Researcher: The target is serine/threonine-protein phosphatase 4 regulatory subunit 2-like isoform X2, from Coffea arabica.

Target sequence: MAEATAEASETSQNSNLAVDQNHDTSVSHLPNHGIKPQHEFSEEQVRHILEVIAATGKFWHEWDKLKGMLSFYLKQVLSQYPEAKLSSEQQISSMGETFLELVKRLDDALQSFVEGPPFTLQRVCEILLAARTIYPNLSKLALALEKISVLEHLTRD

Starting minibinder: MSIFERILEIIESTDDPEEVLKKAKDLIIEFVKKSNESEREIKRKLLMLLFMLFDYVENKDNEEIQEKIKKRIKELFRELKKLLRKKESQ

Modelled complex:
């Protein structure tokens, strides 16, 4: 009785308001250089949507909305890597670019899908959900995502 | 022999993802570029396979990760064989 009540009140119900506000506050502490996440996104909600797409290969949102969710989730995943916390000089030494440059490069690749999602959107979702369990550093994650963008654009014609 | 029949032969001849990548990469790209709308699902699965094969090779330094990727590749092999056999029967 006490165990379930304590966990539920701290994480799921009363913490929803505080945790959601803390998550919003945490998101507002991320670089806010002209890019604001839409307030309708939460990381948990987006993760659930991506899980369904990865499991089924099907999606039901308008592409512009889904692209915004993917952009938001991509940035959350990238920021979880240890390289994101290094100094810019250490990042350049390790990856050949800063974390901010890598984020922009990957988000630009996502934005390049104007008319509709990548043909292998299911794979994009699988990669983002697997992230650190399969792609142990930012360079490997970035390579996996960029191969999708490059190859799909080369084969569209 | 059609391009997808050649790809199927390669997939059936070996379980080694690195060998499949070596033998089938260019065939997959050629098929994807030449495929028509009736082959859309096969095209999608072949591209997914190609990306997973790249991931497998990129993780030569971690056998545990390679085995996870290989399991996913084998699942996709089975899906592709089913789709390719259905296409040939039509």
């Amino acid at each position: 009785m006490a165990e379930a009540t304590a966990e539920a009140s701290e994480t799921s119900q009363n913490s929803n308001l505080a945790v959601d506000q803390n998550h919003d506050t945490s998101v507002s502490h991320l670089p806010n250089h002209g890019i604001k996440p839409q307030h309708e996104f939460s990381e948990e909600q987006v993760r659930h949507i991506l899980e369904v797409i990865a499991a089924t290969g099907k999606f039901w949102h308008e592409w512009d909305k889904l692209k915004g969710m993917l952009s938001f989730y991509l940035k959350q995943v990238l920021s979880q890597y240890p390289e994101a916390k290094l100094s810019s000089e250490q990042q350049i030494s390790s990856m050949g670019e800063t974390f901010l440059e890598l984020v922009k490069r990957l988000d630009d690749a996502l934005q390049s899908f104007v008319e509709g999602p990548p043909f292998t959107l299911q794979r994009v979702c699988e990669i983002l959900l697997a992230a650190r369990t399969i792609y142990p550093n930012l360079s490997k994650l970035a390579l996996a995502l960029e191969k999708i963008s490059v190859l799909e654009h080369l084969t569209r014609d | 022999m059609s391009i997808f029949e050649r790809i199927l032969e390669i997939i059936e001849s070996t379980d080694d993802p690195e060998e499949v990548l070596k033998k089938a990469k260019d065939l997959i790209i050629e098929f994807v570029k030449k495929s028509n709308e009736s082959e859309r699902e096969i095209k999608r699965k072949l591209l997914m396979l190609l990306f997973m094969l790249f991931d497998y090779v990129e993780n030569k330094d971690n056998e545990e990760i390679q085995e996870k990727i290989k399991k996913r590749i084998k699942e996709l092999f089975r899906e592709l064989k089913k789709l390719l056999r259905k296409k040939e029967s039509q």

All structures and binding outcomes here are computed predictions, not measurements.

Is the binder with R44→K and F54→Q an upgrade or a downgrade?

Modeller: A predicted downgrade. In the starting design, our baseline, R44 rests on target F119 and hydrogen-bonds to its backbone, while F54 lies against target K147. The variant has no reliable placement, so neither edit can be singled out.

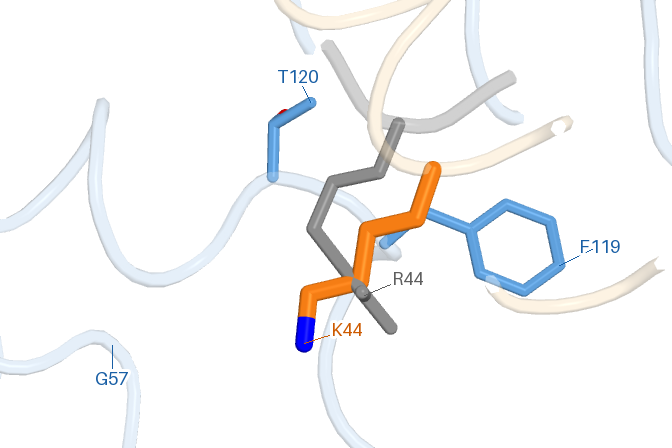
R44→K near target F119, with the old side chain gray, the new one orange and target residues blue. Each close-up shows one of several predicted models, with close polar atoms joined by dashes; some don't hold up in repeat predictions, and the text doesn't count them.

Researcher: How do R44→K and R72→L alter the interaction?

Modeller: It is predicted to weaken. Leucine cannot form R72's salt bridge to target E126, which may contribute, though the new arrangement is uncertain.

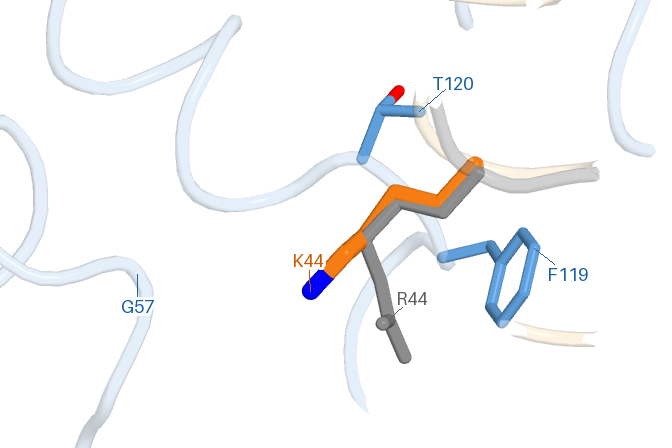
R44→K overlaid on the earlier pose, near target G57 and F119.

Researcher: Should R40→Y, R44→W and E58→Y keep, gain or lose binding?

Modeller: Likely lose it. Both arginines touch target F119, and E58 pairs with target K147. The new contacts are unresolved; added bulk or the missing charge could be responsible.

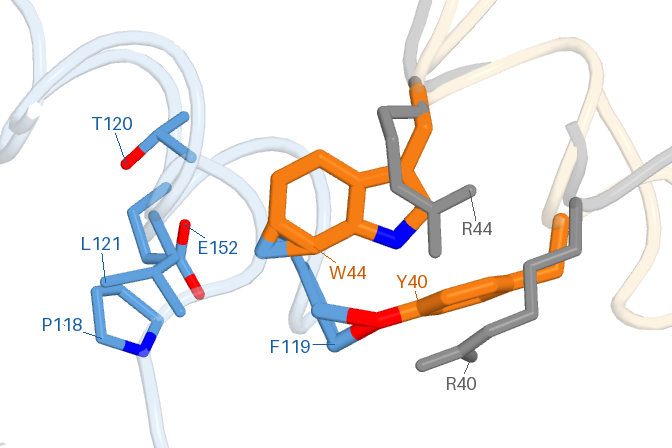
R44→W and R40→Y around target F119.

Researcher: Does the design with K33→A, K43→R and E58→D outperform the baseline?

Modeller: No, it is predicted to underperform. The original residues meet target T155, F119 and K147, respectively. With no dependable structure for the variant, the cause stays open.

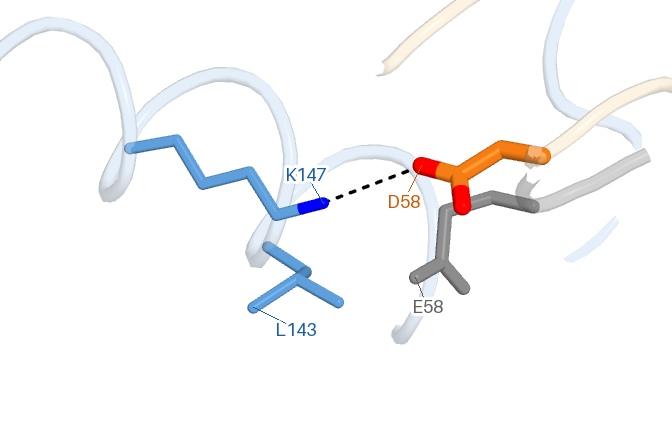
E58→D beside target L143 and K147.

Researcher: Are R44→K, F51→R and N59→Q an upgrade or a downgrade?

Modeller: A computed downgrade, with no settled pose. Binder N59 only grazes the target, but F51 nestles among target I148, L151 and R123. Arginine there plausibly puts charge against hydrophobic residues and beside another positive charge.

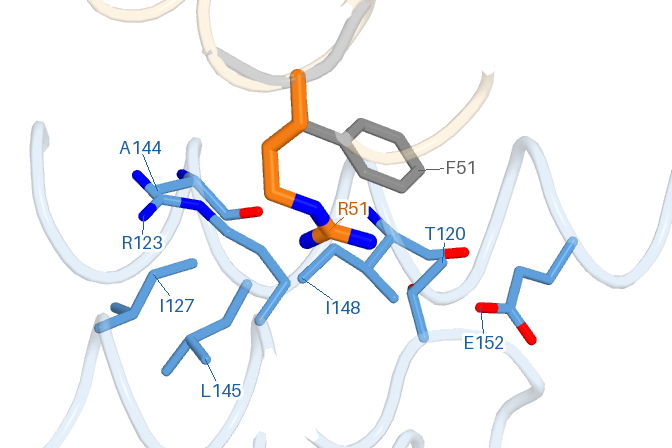
F51→R overlaid on the earlier pose, near target R123 and I148.

Researcher: What do L47→M, F51→A and F54→Q do to the interaction?

Modeller: They greatly enhance it in the prediction, making this the baseline. All sit on binder helix 3. Where L47 touches target L151, the longer, flexible methionine also reaches F119, E152 and T155. A51 gives up most of the ring's packing, and Q54 hydrogen-bonds to target K147's backbone.

Binder I29 and V32 gain contacts with target L154 and F119, respectively, although R44 loses its bond to F119. Removing bulky rings may let the helices settle differently.

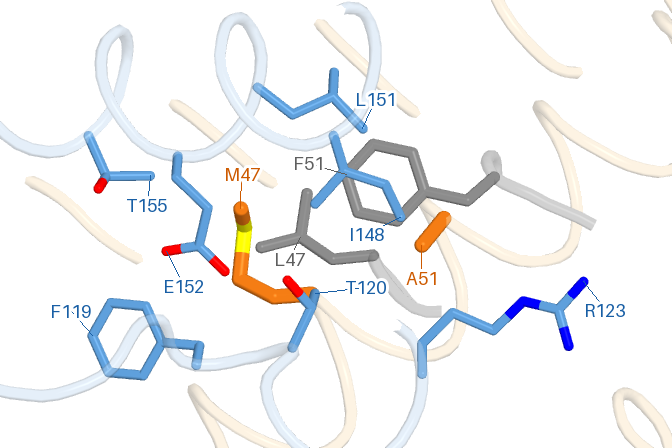
F51→A and L47→M among target F119, I148 and L151.

Researcher: With M48→E and M52→D, is binding kept, gained or lost?

Modeller: A large loss is expected. Both methionines lie against target R123, and M48 also meets target T120 and Q122. Acids might seem suited to arginine, but no credible complex emerges, suggesting that nonpolar packing matters more here.

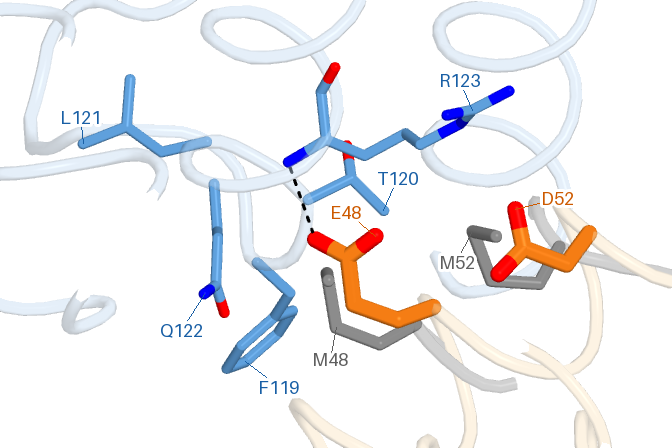
M48→E and M52→D near target Q122 and R123.

Researcher: Do K33→Q and E37→F beat the baseline?

Modeller: No, predicted binding is far worse. Q33 retains contact with target T155 and D157 and adds hydrogen bonds to the target backbone. Binder loop position 37 makes no lasting contact either way. These contacts do not explain the drop.

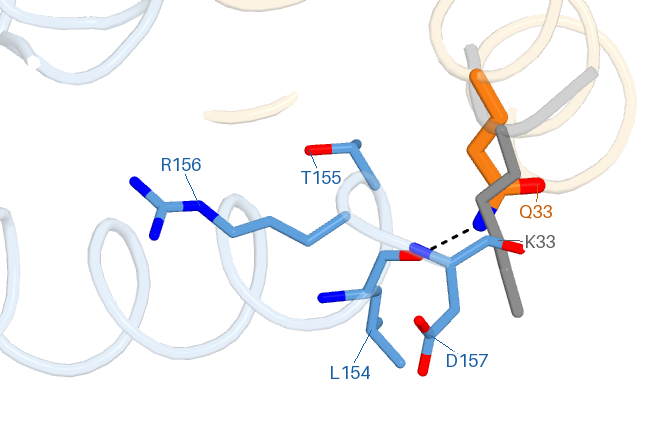
K33→Q beside target L154, T155 and D157.

Researcher: Is reverting with M47→L and Q54→F an upgrade or a downgrade?

Modeller: A large predicted downgrade, without a trustworthy pose. It removes methionine's broad reach and the glutamine that bonds to target K147. Only F51→A remains, so that edit alone does not deliver the earlier gain.

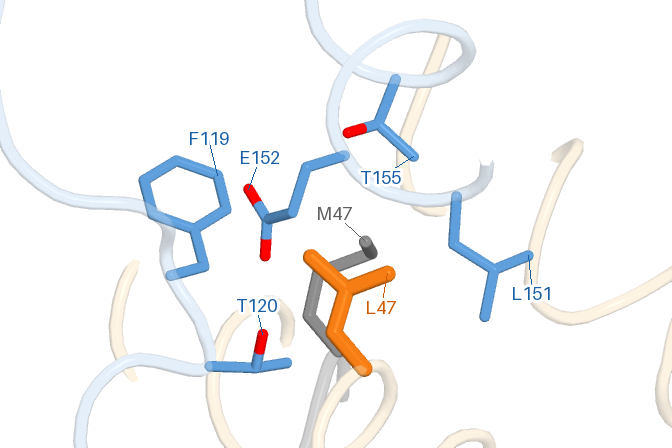
M47→L near target F119 and L151.

Researcher: How do M47→H and L50→M affect the interaction?

Modeller: It is sharply diminished in the model. Both original residues lean on target L151. Polar histidine may suit that hydrophobic patch poorly, but the geometry is uncertain and the edits are not separated.

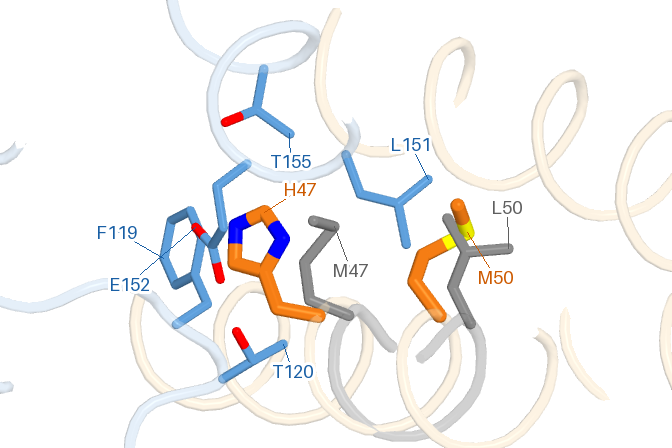
M47→H and L50→M overlaid on the earlier pose, near target L151.

Researcher: Would M48→F, A51→N and M52→R keep, gain or lose binding?

Modeller: Likely lose much of it, with no clear docking. The originals all lie near target R123. Arginine could repel it, while a rigid ring or polar asparagine could disturb the packing.

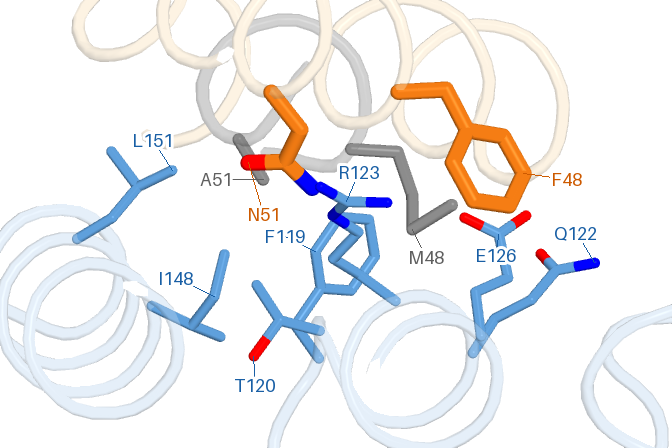
M48→F and A51→N near target Q122, R123 and I148.

Researcher: Does the design with K25→P and E37→K outperform the baseline?

Modeller: No, it is expected to underperform. Binder position 25 loses its contact with target L151, and proline may distort helix 2. Position 37 still has no consistent partner.

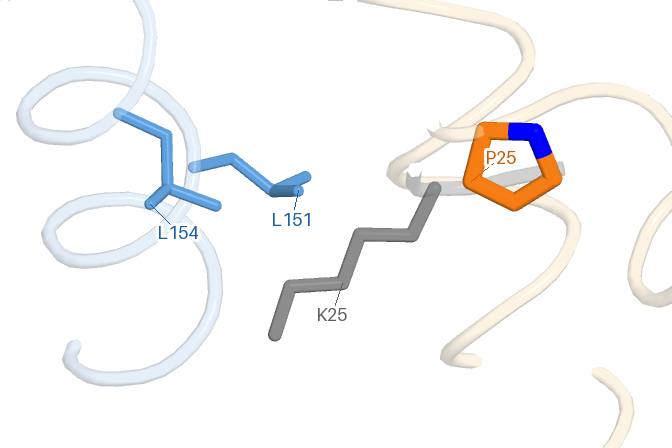
K25→P near target L151 and L154.

Researcher: Upgrade or downgrade for L50→Q, D55→R and N59→E?

Modeller: A steep predicted downgrade. In the baseline, L50 touches target L151, D55 forms a salt bridge with target R123, and N59 skims target I134 and Y135. The variant cannot be placed reliably, but reversing the charge facing R123 is a plausible cost.

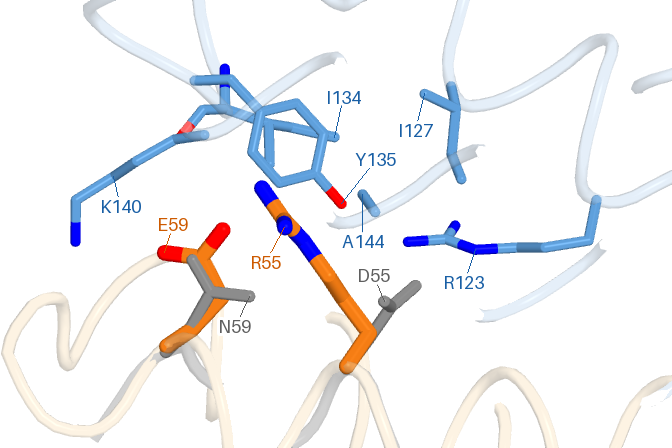
D55→R and N59→E overlaid on the earlier pose, near target R123 and Y135.

Researcher: How do V32→A and R72→L change the interaction?

Modeller: It is computed to weaken greatly, leaving the pose undetermined. Alanine may fall short of V32's target partners, F119 and T155, and leucine again cannot pair with target E126.

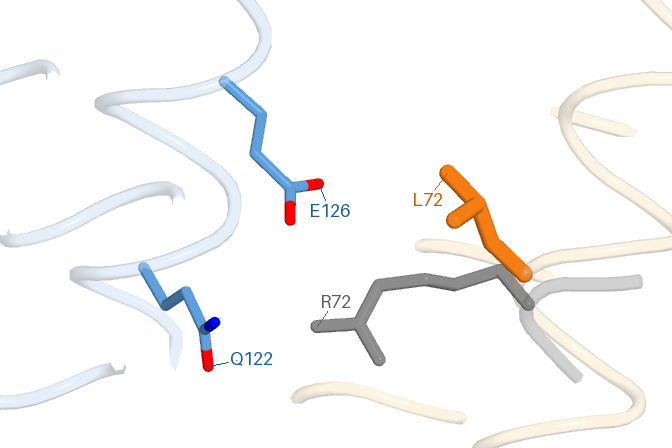
R72→L overlaid on the earlier pose, near target Q122 and E126.

Researcher: Are E9→K and R40→Y expected to keep, gain or lose binding?

Modeller: Likely to gain, and both join the baseline. R40 only brushes target F119, whereas tyrosine sits against it, plausibly a favorable aromatic pairing. Binder K33 also gains a salt bridge to target D157. Position 9 has no stable target contact before or after, though an indirect contribution is possible.

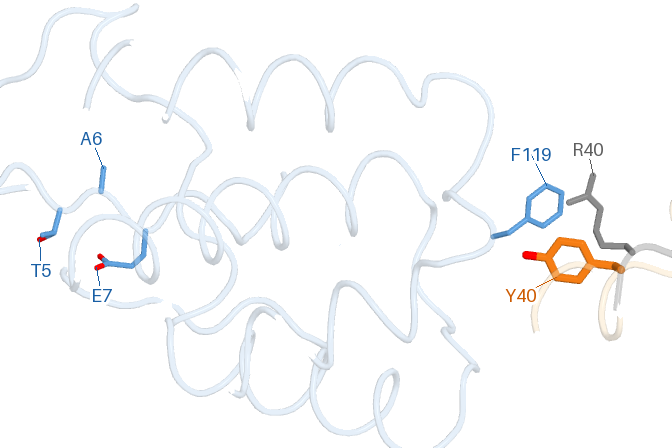
R40→Y beside target F119.

Researcher: Do Y40→W and R44→I outperform that baseline?

Modeller: No, they fall far behind in predicted binding. Tryptophan still contacts target F119, but isoleucine loses R44's hydrogen bond to target Q122 and scarcely reaches F119. Binder M48 gains target T120, while K33's salt bridge and A51's contact with target I148 disappear. Position 44 may need a long, polar side chain.

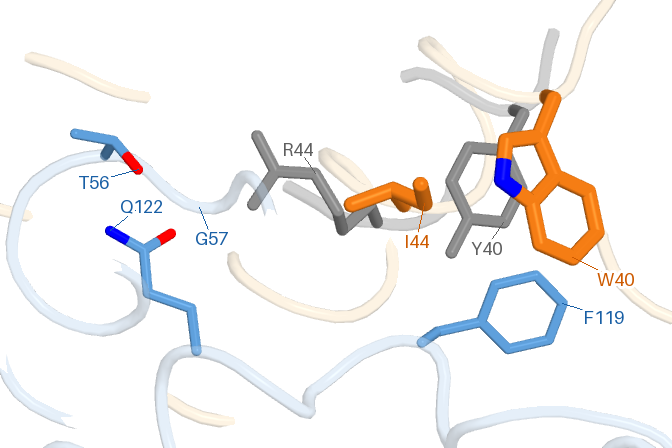
R44→I and Y40→W near target F119 and Q122.

Researcher: Are R44→K and E58→D an upgrade or a downgrade?

Modeller: A predicted upgrade, and both are kept. K44 trades the bond to target Q122 for one to target G57's backbone and rests against F119. The shorter D58 keeps the salt bridge to target K147 but drops a backbone hydrogen bond to target K140. Binder N59 now bonds to K140, and binder K68 to target T133's backbone, while Q54 leaves target L151.

Both edits appear in earlier losing designs, so their value probably depends on the accompanying residues.

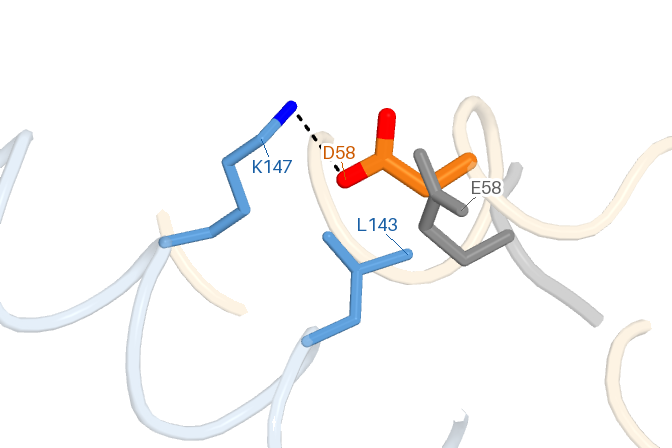
E58→D near target L143 and K147.

Researcher: Which design is best overall?

Modeller: This one, with a confidently modelled interface and far better predicted binding than the start. It carries E9→K, R40→Y, R44→K, L47→M, F51→A, F54→Q and E58→D.

Final sequence: MSIFERILKIIESTDDPEEVLKKAKDLIIEFVKKSNESEYEIKKKLMMLLAMLQDYVDNKDNEEIQEKIKKRIKELFRELKKLLRKKESQ

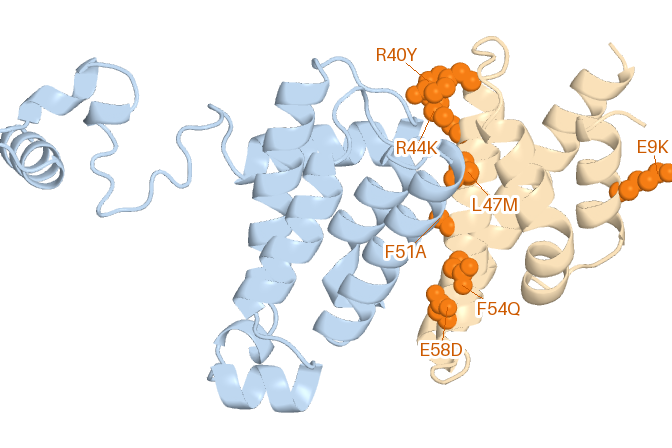
The final complex, with the target pale blue, the binder pale orange and side chains changed from the start as orange spheres.

Researcher: What does this target want from a binder?

Modeller: The predictions favor covering target F119, L151 and T155 with binder V32, aromatic Y40 and flexible M47, combined with small A51 and polar Q54. They favor a long hydrogen-bond donor at 44 and methionines at 48 and 52, beside target Q122 and R123. Complementary charges complete the interface: binder D55, D58, D61 and R72 pair with target R123, K147, K140 and E126, respectively.

They disfavor acids replacing those two methionines, positive charge facing target R123, leucine at 72 and proline in helix 2. Because the edits come in groups, these preferences are better supported as combinations than as rules for single residues.